Substitutions in a minibinder against an SseB family protein

Target, an SseB family protein from Microbacterium: MTEPTVVDLAILQAREQRLTMQTVLWTFAASTVYVPSGGDPGEDFRGFQPVYYPGASERVLAVFTDPDLASELDALAPWMVTFTGADLIRRMPAGEGLVVNAGSSVGFELPAAGLAAFRQELDAARGLAQS

Starting binder: MSEFEKASKEILDANEKELKKEGKLDEDNFILEIMKKSLKKEKKIFEKFKDPDRLPKADNYLFKNFKFLGEEEEVDYSDVEEEVKEVLND

Here is the predicted structure of the unmutated complex.
């Protein structure tokens, strides 16, 4: 069993109703996360083929806190791209959600509306820190 | 000290340690500072409820927008798509 990441610990505490999911998202934003790709992304990301699942209302991008958690996708998506959670969230197209640690009990799904709301908070926070 | 306060401190300390180890504390310290402010606001939410050790499943905009995996099988992860897509902005 691999050691849980800080994001995993935050998820577990939120599942036990000891933290909010807002705290989970801030933890995710501060962390290094892993996005599997079906193709070699290359330097310009033209080969980047992220994996999507059908979400509850829109498709969701597969993201993992630990590359070992993405092992079910190794045949489909053998390449891995790293992001900070904040950078990933800022760069994602509108209208899509994300799923963190799909296939694991320490995962969650964030629909596009929640992602958009958090992105606004992240952008506002970055603007305050820079002023 | 409530269970919320214990969990908050554990996560905040773990985040700070990880950012410091990765050399990112100076670059991403606004996130840690905002997390501290968010936790203070959330403490006020917990104080409104008779069970200070657990957040009730009350709605707010972020709680409504999360689903823990494995609680209900609402999403079939056997259907996957690969797409060549620019995730990064110019």
């Amino acid at each position: 069993m691999t050691e849980p990441t800080v994001v995993d610990l935050a998820i577990l505490q939120a599942r036990e109703q000891r933290l909010t999911m807002q705290t989970v998202l801030w933890t995710f934003a501060a962390s290094t996360v892993y996005v599997p790709s079906g193709g070699d992304p290359g330097e310009d990301f033209r080969g980047f083929q992220p994996v999507y699942y059908p979400g509850a209302s829109e498709r969701v991008l597969a993201v993992f806190t630990d590359p070992d958690l993405a092992s079910e996708l190794d045949a489909l998506a053998p390449w891995m791209v790293t992001f900070t959670g904040a950078d990933l969230i800022r760069r994602m197209p509108a209208g899509e959600g994300l799923v963190v640690n799909a296939g694991s009990s320490v995962g969650f799904e964030l629909p596009a509306a929640g992602l958009a709301a958090f992105r606004q908070e992240l952008d506002a926070a970055r603007g305050l820190a820079q002023s | 000290m409530s269970e919320f306060e214990k969990a908050s401190k554990e996560i905040l300390d773990a985040n700070e340690k990880e950012l410091k180890k990765e050399g990112k504390l100076d670059e991403d310290n606004f996130i840690l500072e905002i997390m501290k402010k968010s936790l203070k606001k959330e403490k006020k939410i917990f104080e409104k409820f008779k069970d200070p050790d657990r957040l009730p499943k009350a709605d707010n905009y972020l709680f409504k927008n999360f689903k823990f995996l494995g609680e209900e099988e609402e999403v079939d992860y056997s259907d996957v798509e690969e797409e060549v897509k620019e995730v990064l902005n110019d």

All structures and binding outcomes described here were predicted by computation, and none was measured.

1. Binder Leu69→Pro changed a loop residue whose contacts were unknown, since the starting design could not be placed reliably on the target. Predicted binding was weaker, and the starting design remained the current lead. The variant could not be placed either, leaving no contacts to explain the result.

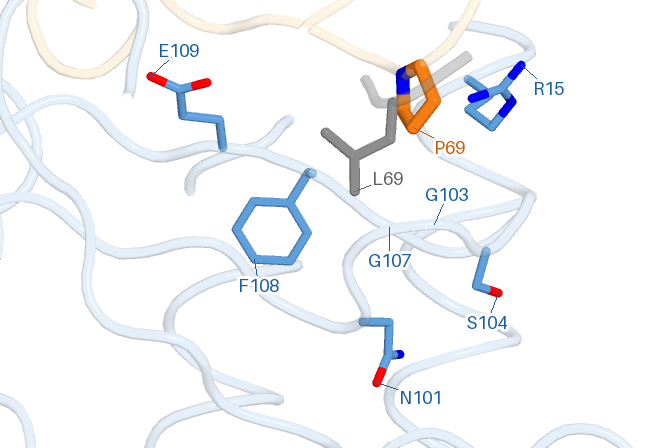
Binder Leu69→Pro, with the old side chain in gray, the new one in orange, and target residues including Arg15, Gly107 and Phe108 in blue. Only one of the repeated predictions is pictured each time, with dashes for its possible hydrogen bonds; the discussion ignores those that don't recur across predictions.

2. Binder Asn65→Gly altered another loop residue with no assignable contacts. The modelled interface improved, and the variant became the current lead. The binder now took up a defined position, with Gly65 grazing target Glu109 and Pro111. Glycine allows backbone angles that other residues resist, which may have let the loop settle against the target.

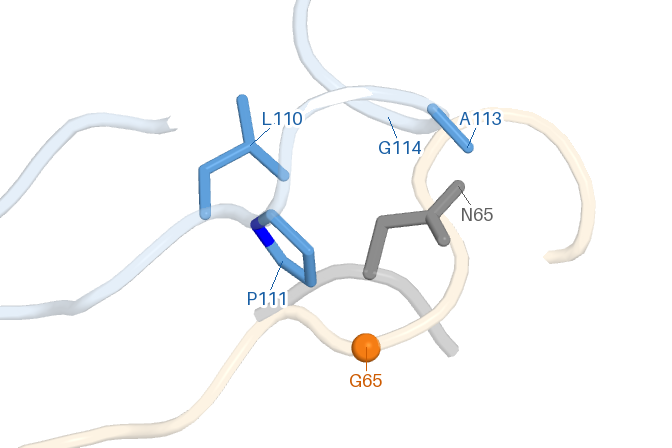
Binder Asn65→Gly with target Leu110, Pro111, Ala113 and Gly114.

3. Binder Leu69→Ile replaced a loop residue that lay against target Val99, Gly107 and Phe108, its backbone hydrogen-bonded to Arg15 and Gly107. Computed binding went down. Isoleucine kept the hydrogen bonds and most of the packing but lost target Val99, suggesting that a side chain branched next to the backbone fitted these strands less well.

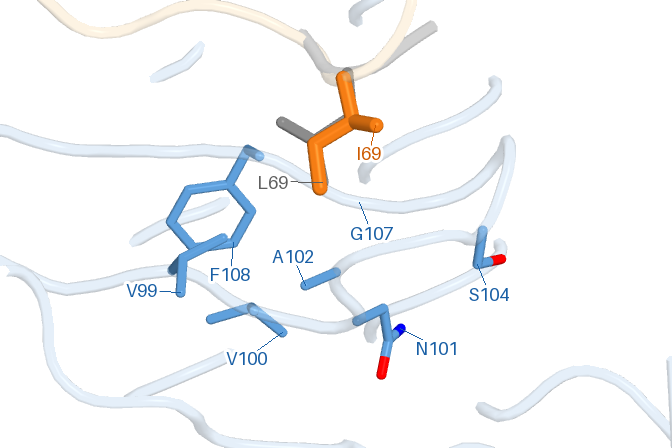
Binder Leu69→Ile beside target Val99, Gly107 and Phe108.

4. Binder Asp28→Leu, in helix 2, replaced a residue in marginal contact with target Ala29, Ala30 and Thr84. The variant came out ahead in the prediction and was carried forward. Leucine rested against target Ala30, whose methyl group probably suited a hydrocarbon better than a carboxylate. Elsewhere, binder Lys57 met target Gln17, while binder Glu83 lost its packing with target Tyr52 and its salt bridge to Arg59.

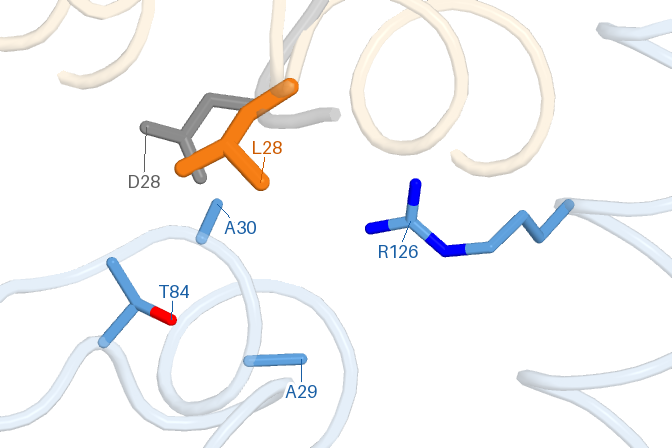
Binder Asp28→Leu with target Ala29, Ala30, Thr84 and Arg126.

5. Binder Phe4→Ala removed a helix 1 ring that leaned on target Leu19. Predicted binding was much weaker than for the current lead, and no reliable complex emerged. A methyl group was probably too small to cover the target leucine as the ring had.

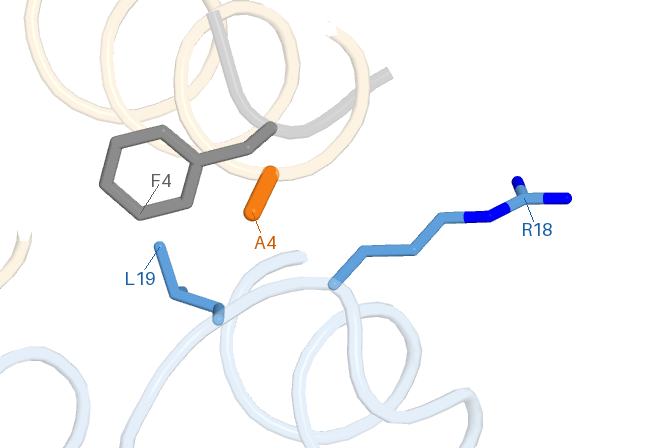
Binder Phe4→Ala near target Arg18 and Leu19.

6. Binder Met35→Asn changed a helix 2 residue lying against target Trp26. The modelled interface deteriorated sharply, and the binder's position became uncertain. Methionine's flexible, nonpolar chain fits well against aromatic rings, a role that the shorter, polar asparagine presumably could not fill.

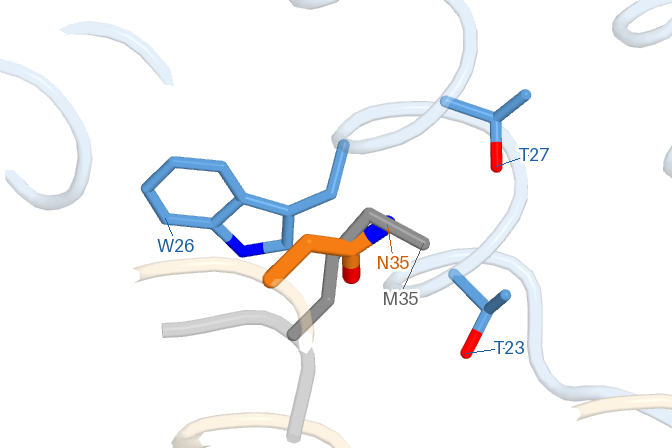
Binder Met35→Asn with target Thr23, Trp26 and Thr27.

7. Binder Glu3→Tyr replaced a helix 1 residue that ran alongside target Arg18. Computed binding went down steeply. Tyrosine still contacted the arginine, and binder Leu39 reached target Thr23, but binder Glu22 lost its hydrogen bond to target Thr32 and binder Lys24 left target Thr84. Removing a negative charge beside the arginine may have contributed to the decline.

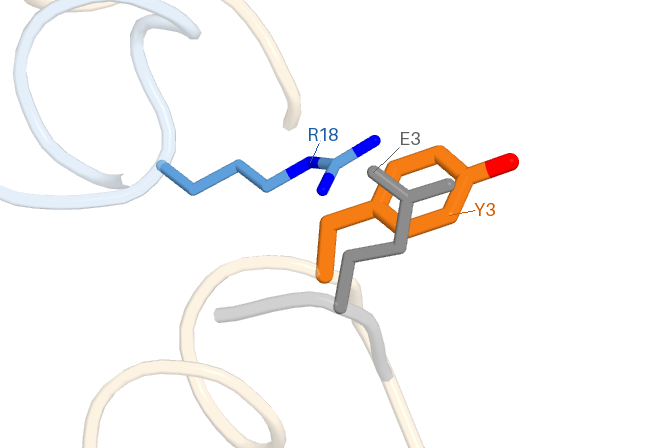
Binder Glu3→Tyr beside target Arg18.

8. Binder Phe30→Val and Val87→Leu were made together. In helix 2, Phe30 had covered target Ala125, Arg126 and Ala129; in helix 4, Val87 had only brushed target Phe45 and Phe48. The pair came out behind in the prediction. Binder Val30 lost target Arg126, and binder Leu87 had no lasting partner. Binder Glu27 gained a salt bridge to target Arg90 and binder Met35 met target Thr27, while binder Lys24 and Lys57 left target Thr84 and Gln17, respectively. Poorer coverage of the target helix was a plausible cause, although neither substitution was tested alone.

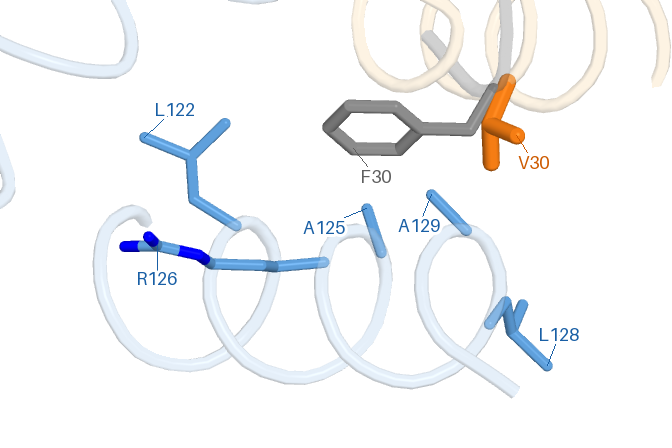
Binder Phe30→Val with target Ala125, Arg126 and Ala129.

9. Binder Phe4→Leu and Leu19→Arg both fell in helix 1, where the phenylalanine had contacted target Leu19 and the leucine had skimmed target Ala30. Predicted binding was far weaker, with no dependable placement of the binder. Loss of the ring, a new charge near a nonpolar surface, or both could have been responsible.

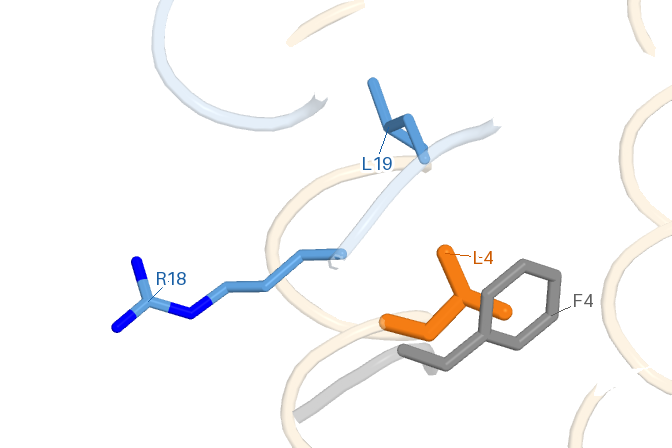
Binder Phe4→Leu near target Arg18 and Leu19.

10. Binder Phe30→Glu put an acid in place of the helix 2 ring spanning target Ala125, Arg126 and Ala129. The modelled interface deteriorated. Glutamate retained only Ala129 and formed no salt bridge with the arginine, suggesting that this patch favored broad nonpolar coverage. Binder Met35 and Val87 gained packing with target Thr27 and Phe48, respectively, while binder Lys57 lost target Gln17.

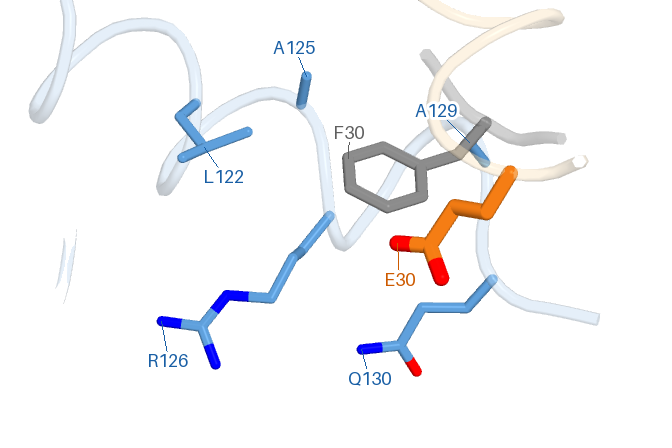
Binder Phe30→Glu with target Ala125, Arg126 and Ala129.

11. Binder Phe68→Glu changed a loop residue nestled against target Ile11, Ala14 and Arg15. The variant came out far behind in the prediction and had no well-defined binding position. Despite the nearby arginine, a carboxylate was probably costly to bury against isoleucine and alanine.

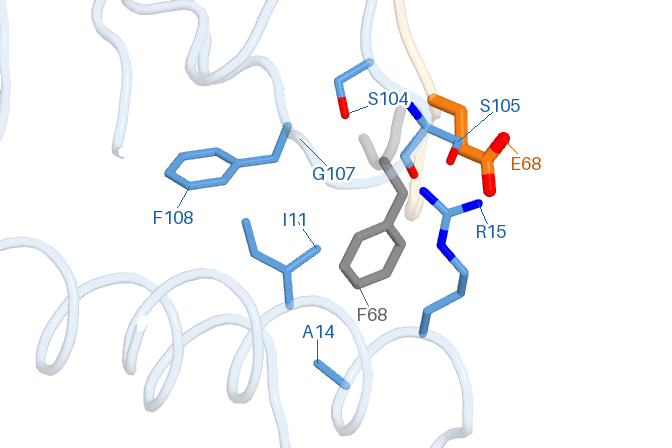
Binder Phe68→Glu, with the variant superimposed on the earlier design's pose, near target Ile11, Ala14 and Arg15.

12. Binder Glu10→Asp and Phe30→Lys were combined. The helix 1 glutamate had hydrogen-bonded to target Gln13, and the helix 2 ring had rested on target Ala125, Arg126 and Ala129. Computed binding went down greatly, and the complex could not be modelled with confidence. Losing the ring probably hurt, in keeping with the other position 30 variants, but the shortened acid may also have contributed.

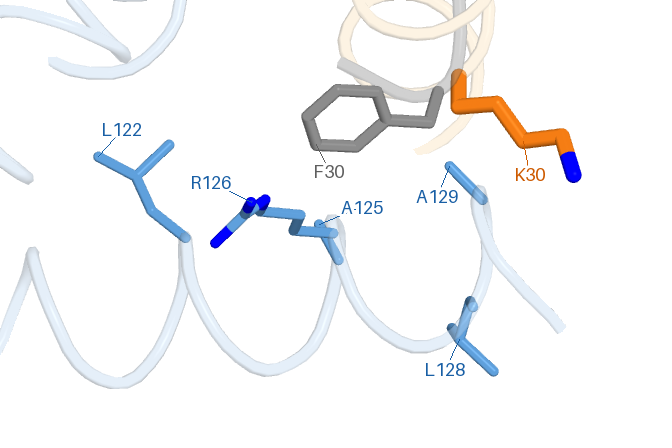
Binder Phe30→Lys with target Leu122, Ala125, Arg126 and Ala129.

13. Binder Asp53→Ser altered a helix 3 residue with no persistent target contact. Predicted binding was much weaker. Serine likewise found no regular partner, while binder Lys24 and Lys57 lost their respective contacts with target Thr84 and Gln17. These changes did not readily explain so large an effect; the aspartate may have supported the binder's own structure.

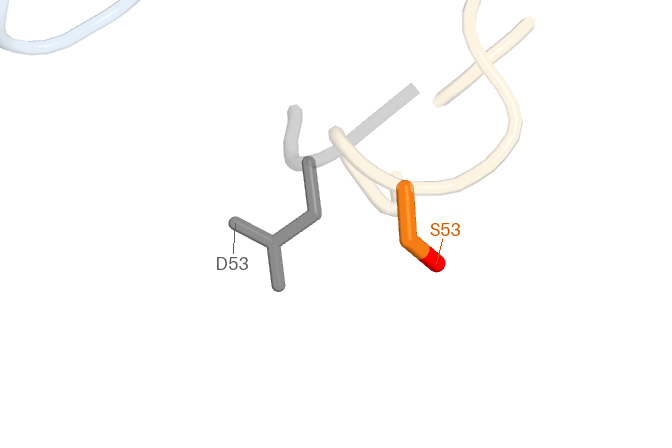
Binder Asp53→Ser, with the old binder superimposed on the new pose and no target residue near enough to be drawn.

14. Binder Glu42→Ala truncated a helix 2 residue that both pressed against and hydrogen-bonded to target Thr20. The modelled interface deteriorated severely, leaving the binder without a reliable orientation. Alanine has neither glutamate's reach nor its side-chain hydrogen-bond acceptors, so a polar anchor was probably lost.

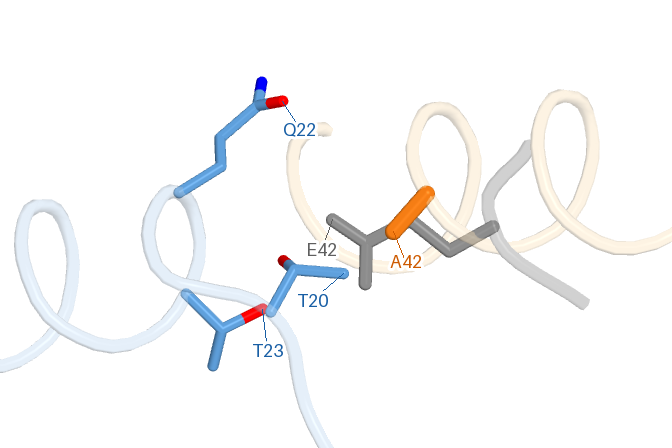
Binder Glu42→Ala, with the variant superimposed on the earlier design's pose, near target Thr20, Gln22 and Thr23.

15. Binder Glu22→Asp shortened a helix 1 residue hydrogen-bonded to target Thr32. Computed binding was essentially unchanged, and the current lead was retained. Aspartate only grazed the threonine, implying that the hydrogen bond was dispensable. Binder Phe63 traded target Met21 for Ala117, and binder Lys57 lost target Gln17.

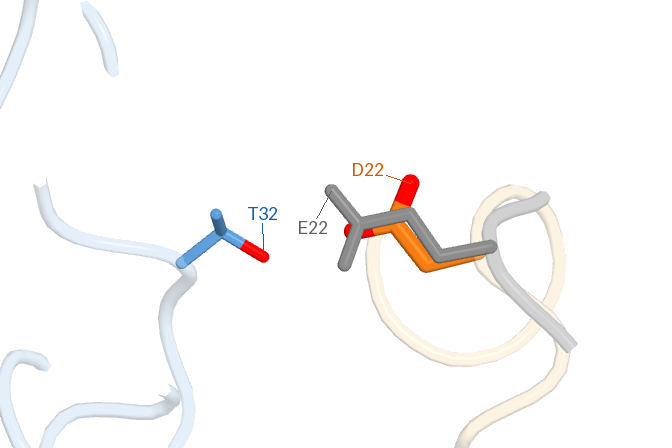
Binder Glu22→Asp beside target Thr32.

16. Binder Phe63→Val replaced a loop residue in contact with target Met21, Gln22, Leu25 and Phe118. Predicted binding was stronger, and this variant became the current lead. Valine kept all of those partners except Phe118, and binder Ile31 gained packing against target Leu122. The smaller nonpolar side chain may have allowed the binder to seat more closely.

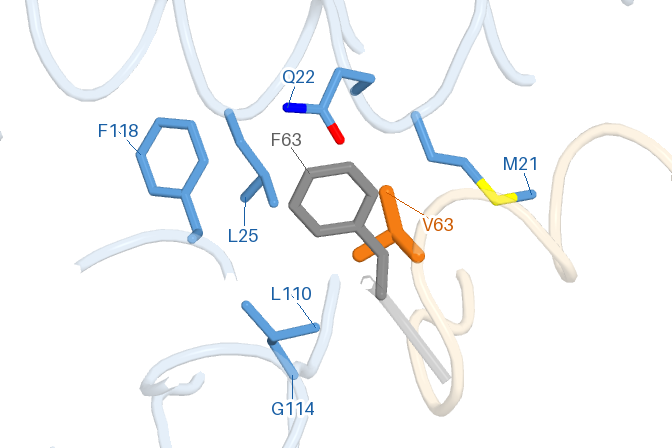
Binder Phe63→Val with target Met21, Gln22, Leu25 and Phe118.

17. Binder Glu22→His exchanged the helix 1 hydrogen-bond partner of target Thr32. The variant came out behind the current lead in the prediction. Histidine scarcely reached the threonine, although binder Tyr77 gained a hydrogen bond to target Glu109, and binder Val80 and Leu88 met target Tyr53 and Phe48, respectively. Because aspartate had lost the same bond without penalty, the missing negative charge or the ring's bulk was a likelier cause.

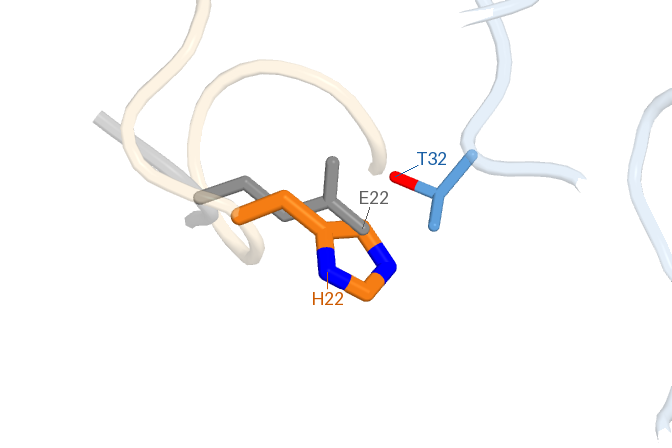
Binder Glu22→His beside target Thr32.

18. Binder Ala7→Asp changed a helix 1 residue tucked among target Gln13, Arg18 and Leu19. Computed binding went down sharply, and the binder could no longer be positioned reliably. The site probably offered too little room, and too little water, for a larger, charged side chain.

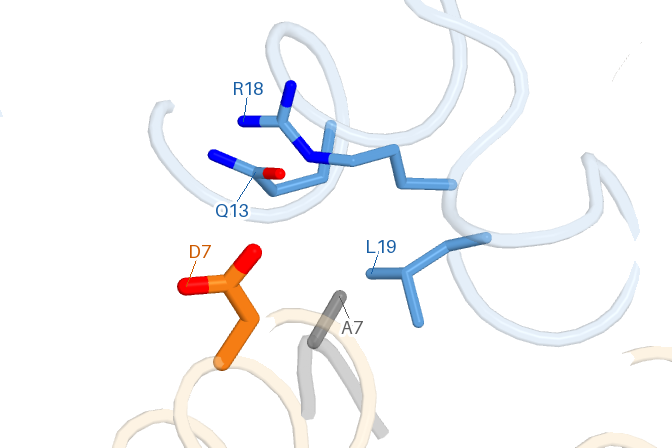
Binder Ala7→Asp with target Gln13, Arg18 and Leu19.

19. Binder Pro56→Lys and Leu69→Met were introduced together. The helix 3 proline had lightly touched target Gln17; the loop leucine had contacted target Val99, Gly107 and Phe108, with hydrogen bonds from its backbone to Arg15 and Gly107. The modelled interface improved, and both substitutions were kept. Lysine brushed target Gln17 and Met21, while methionine exchanged target Val99 for Ser104 and preserved the other interactions. The backbone of binder Pro52 gained a hydrogen bond to target Gln17, and binder Ala7 lost target Gln13. An adjustment of helix 3 or the fit of a flexible, unbranched methionine could have helped, but their effects could not be separated.

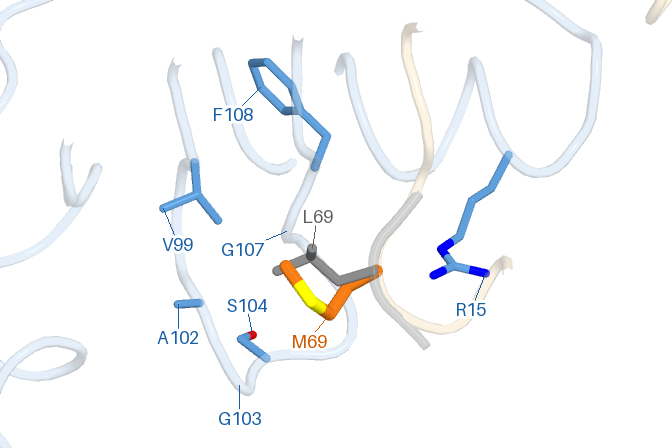
Binder Leu69→Met with target Arg15, Val99, Ser104, Gly107 and Phe108.

The best design overall was variant 19, which carried Asp28→Leu, Pro56→Lys, Phe63→Val, Asn65→Gly and Leu69→Met. Its interface was modelled with confidence, and its predicted binding was far stronger than that of the starting design.

Final binder: MSEFEKASKEILDANEKELKKEGKLDELNFILEIMKKSLKKEKKIFEKFKDPDRLKKADNYLVKGFKFMGEEEEVDYSDVEEEVKEVLND

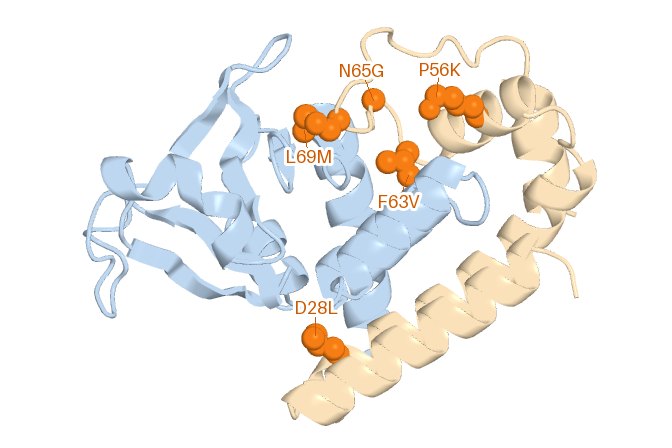
The whole final complex, with the target in pale blue, the binder in pale orange and the side chains that differ from the start as orange spheres.

Taken together, the predictions favored nonpolar side chains sized to each patch of the target. In binder helix 1, this meant a small Ala7 against target Arg18 and Leu19, and a large Phe4, although the ring's contact with Leu19 was not evident in the final model. In helix 2, it meant Leu28 on target Ala30, an aromatic residue at binder position 30 across target Leu122, Ala125, Arg126 and Ala129, and binder Met35, with Ile31 and Ile34, around target Trp26.

In the binder loop, the predictions favored a compact Val63, a flexible Gly65 and an aromatic Phe68, the last against target Ile11, Ala14, Arg15 and Met21. Binder Phe66, never varied, bridged a nonpolar patch that included target Leu25 and Phe108. The backbones of binder Lys67 and Met69 paired with target Glu109 and Gly107, and position 69 accommodated leucine or methionine. The preferred polar contacts were binder Glu3, salt-bridged to target Arg18 in the final model, and binder Glu42, hydrogen-bonded to target Thr20 and Thr23; either acid served at binder position 22.

The predictions disfavored charged or polar replacements at binder positions 7, 30, 35 and 68, truncation of Phe4 or Glu42, tyrosine at 3, histidine at 22, and proline or isoleucine at 69. They also favored retaining binder Asp53, even though it made no lasting contact with the target.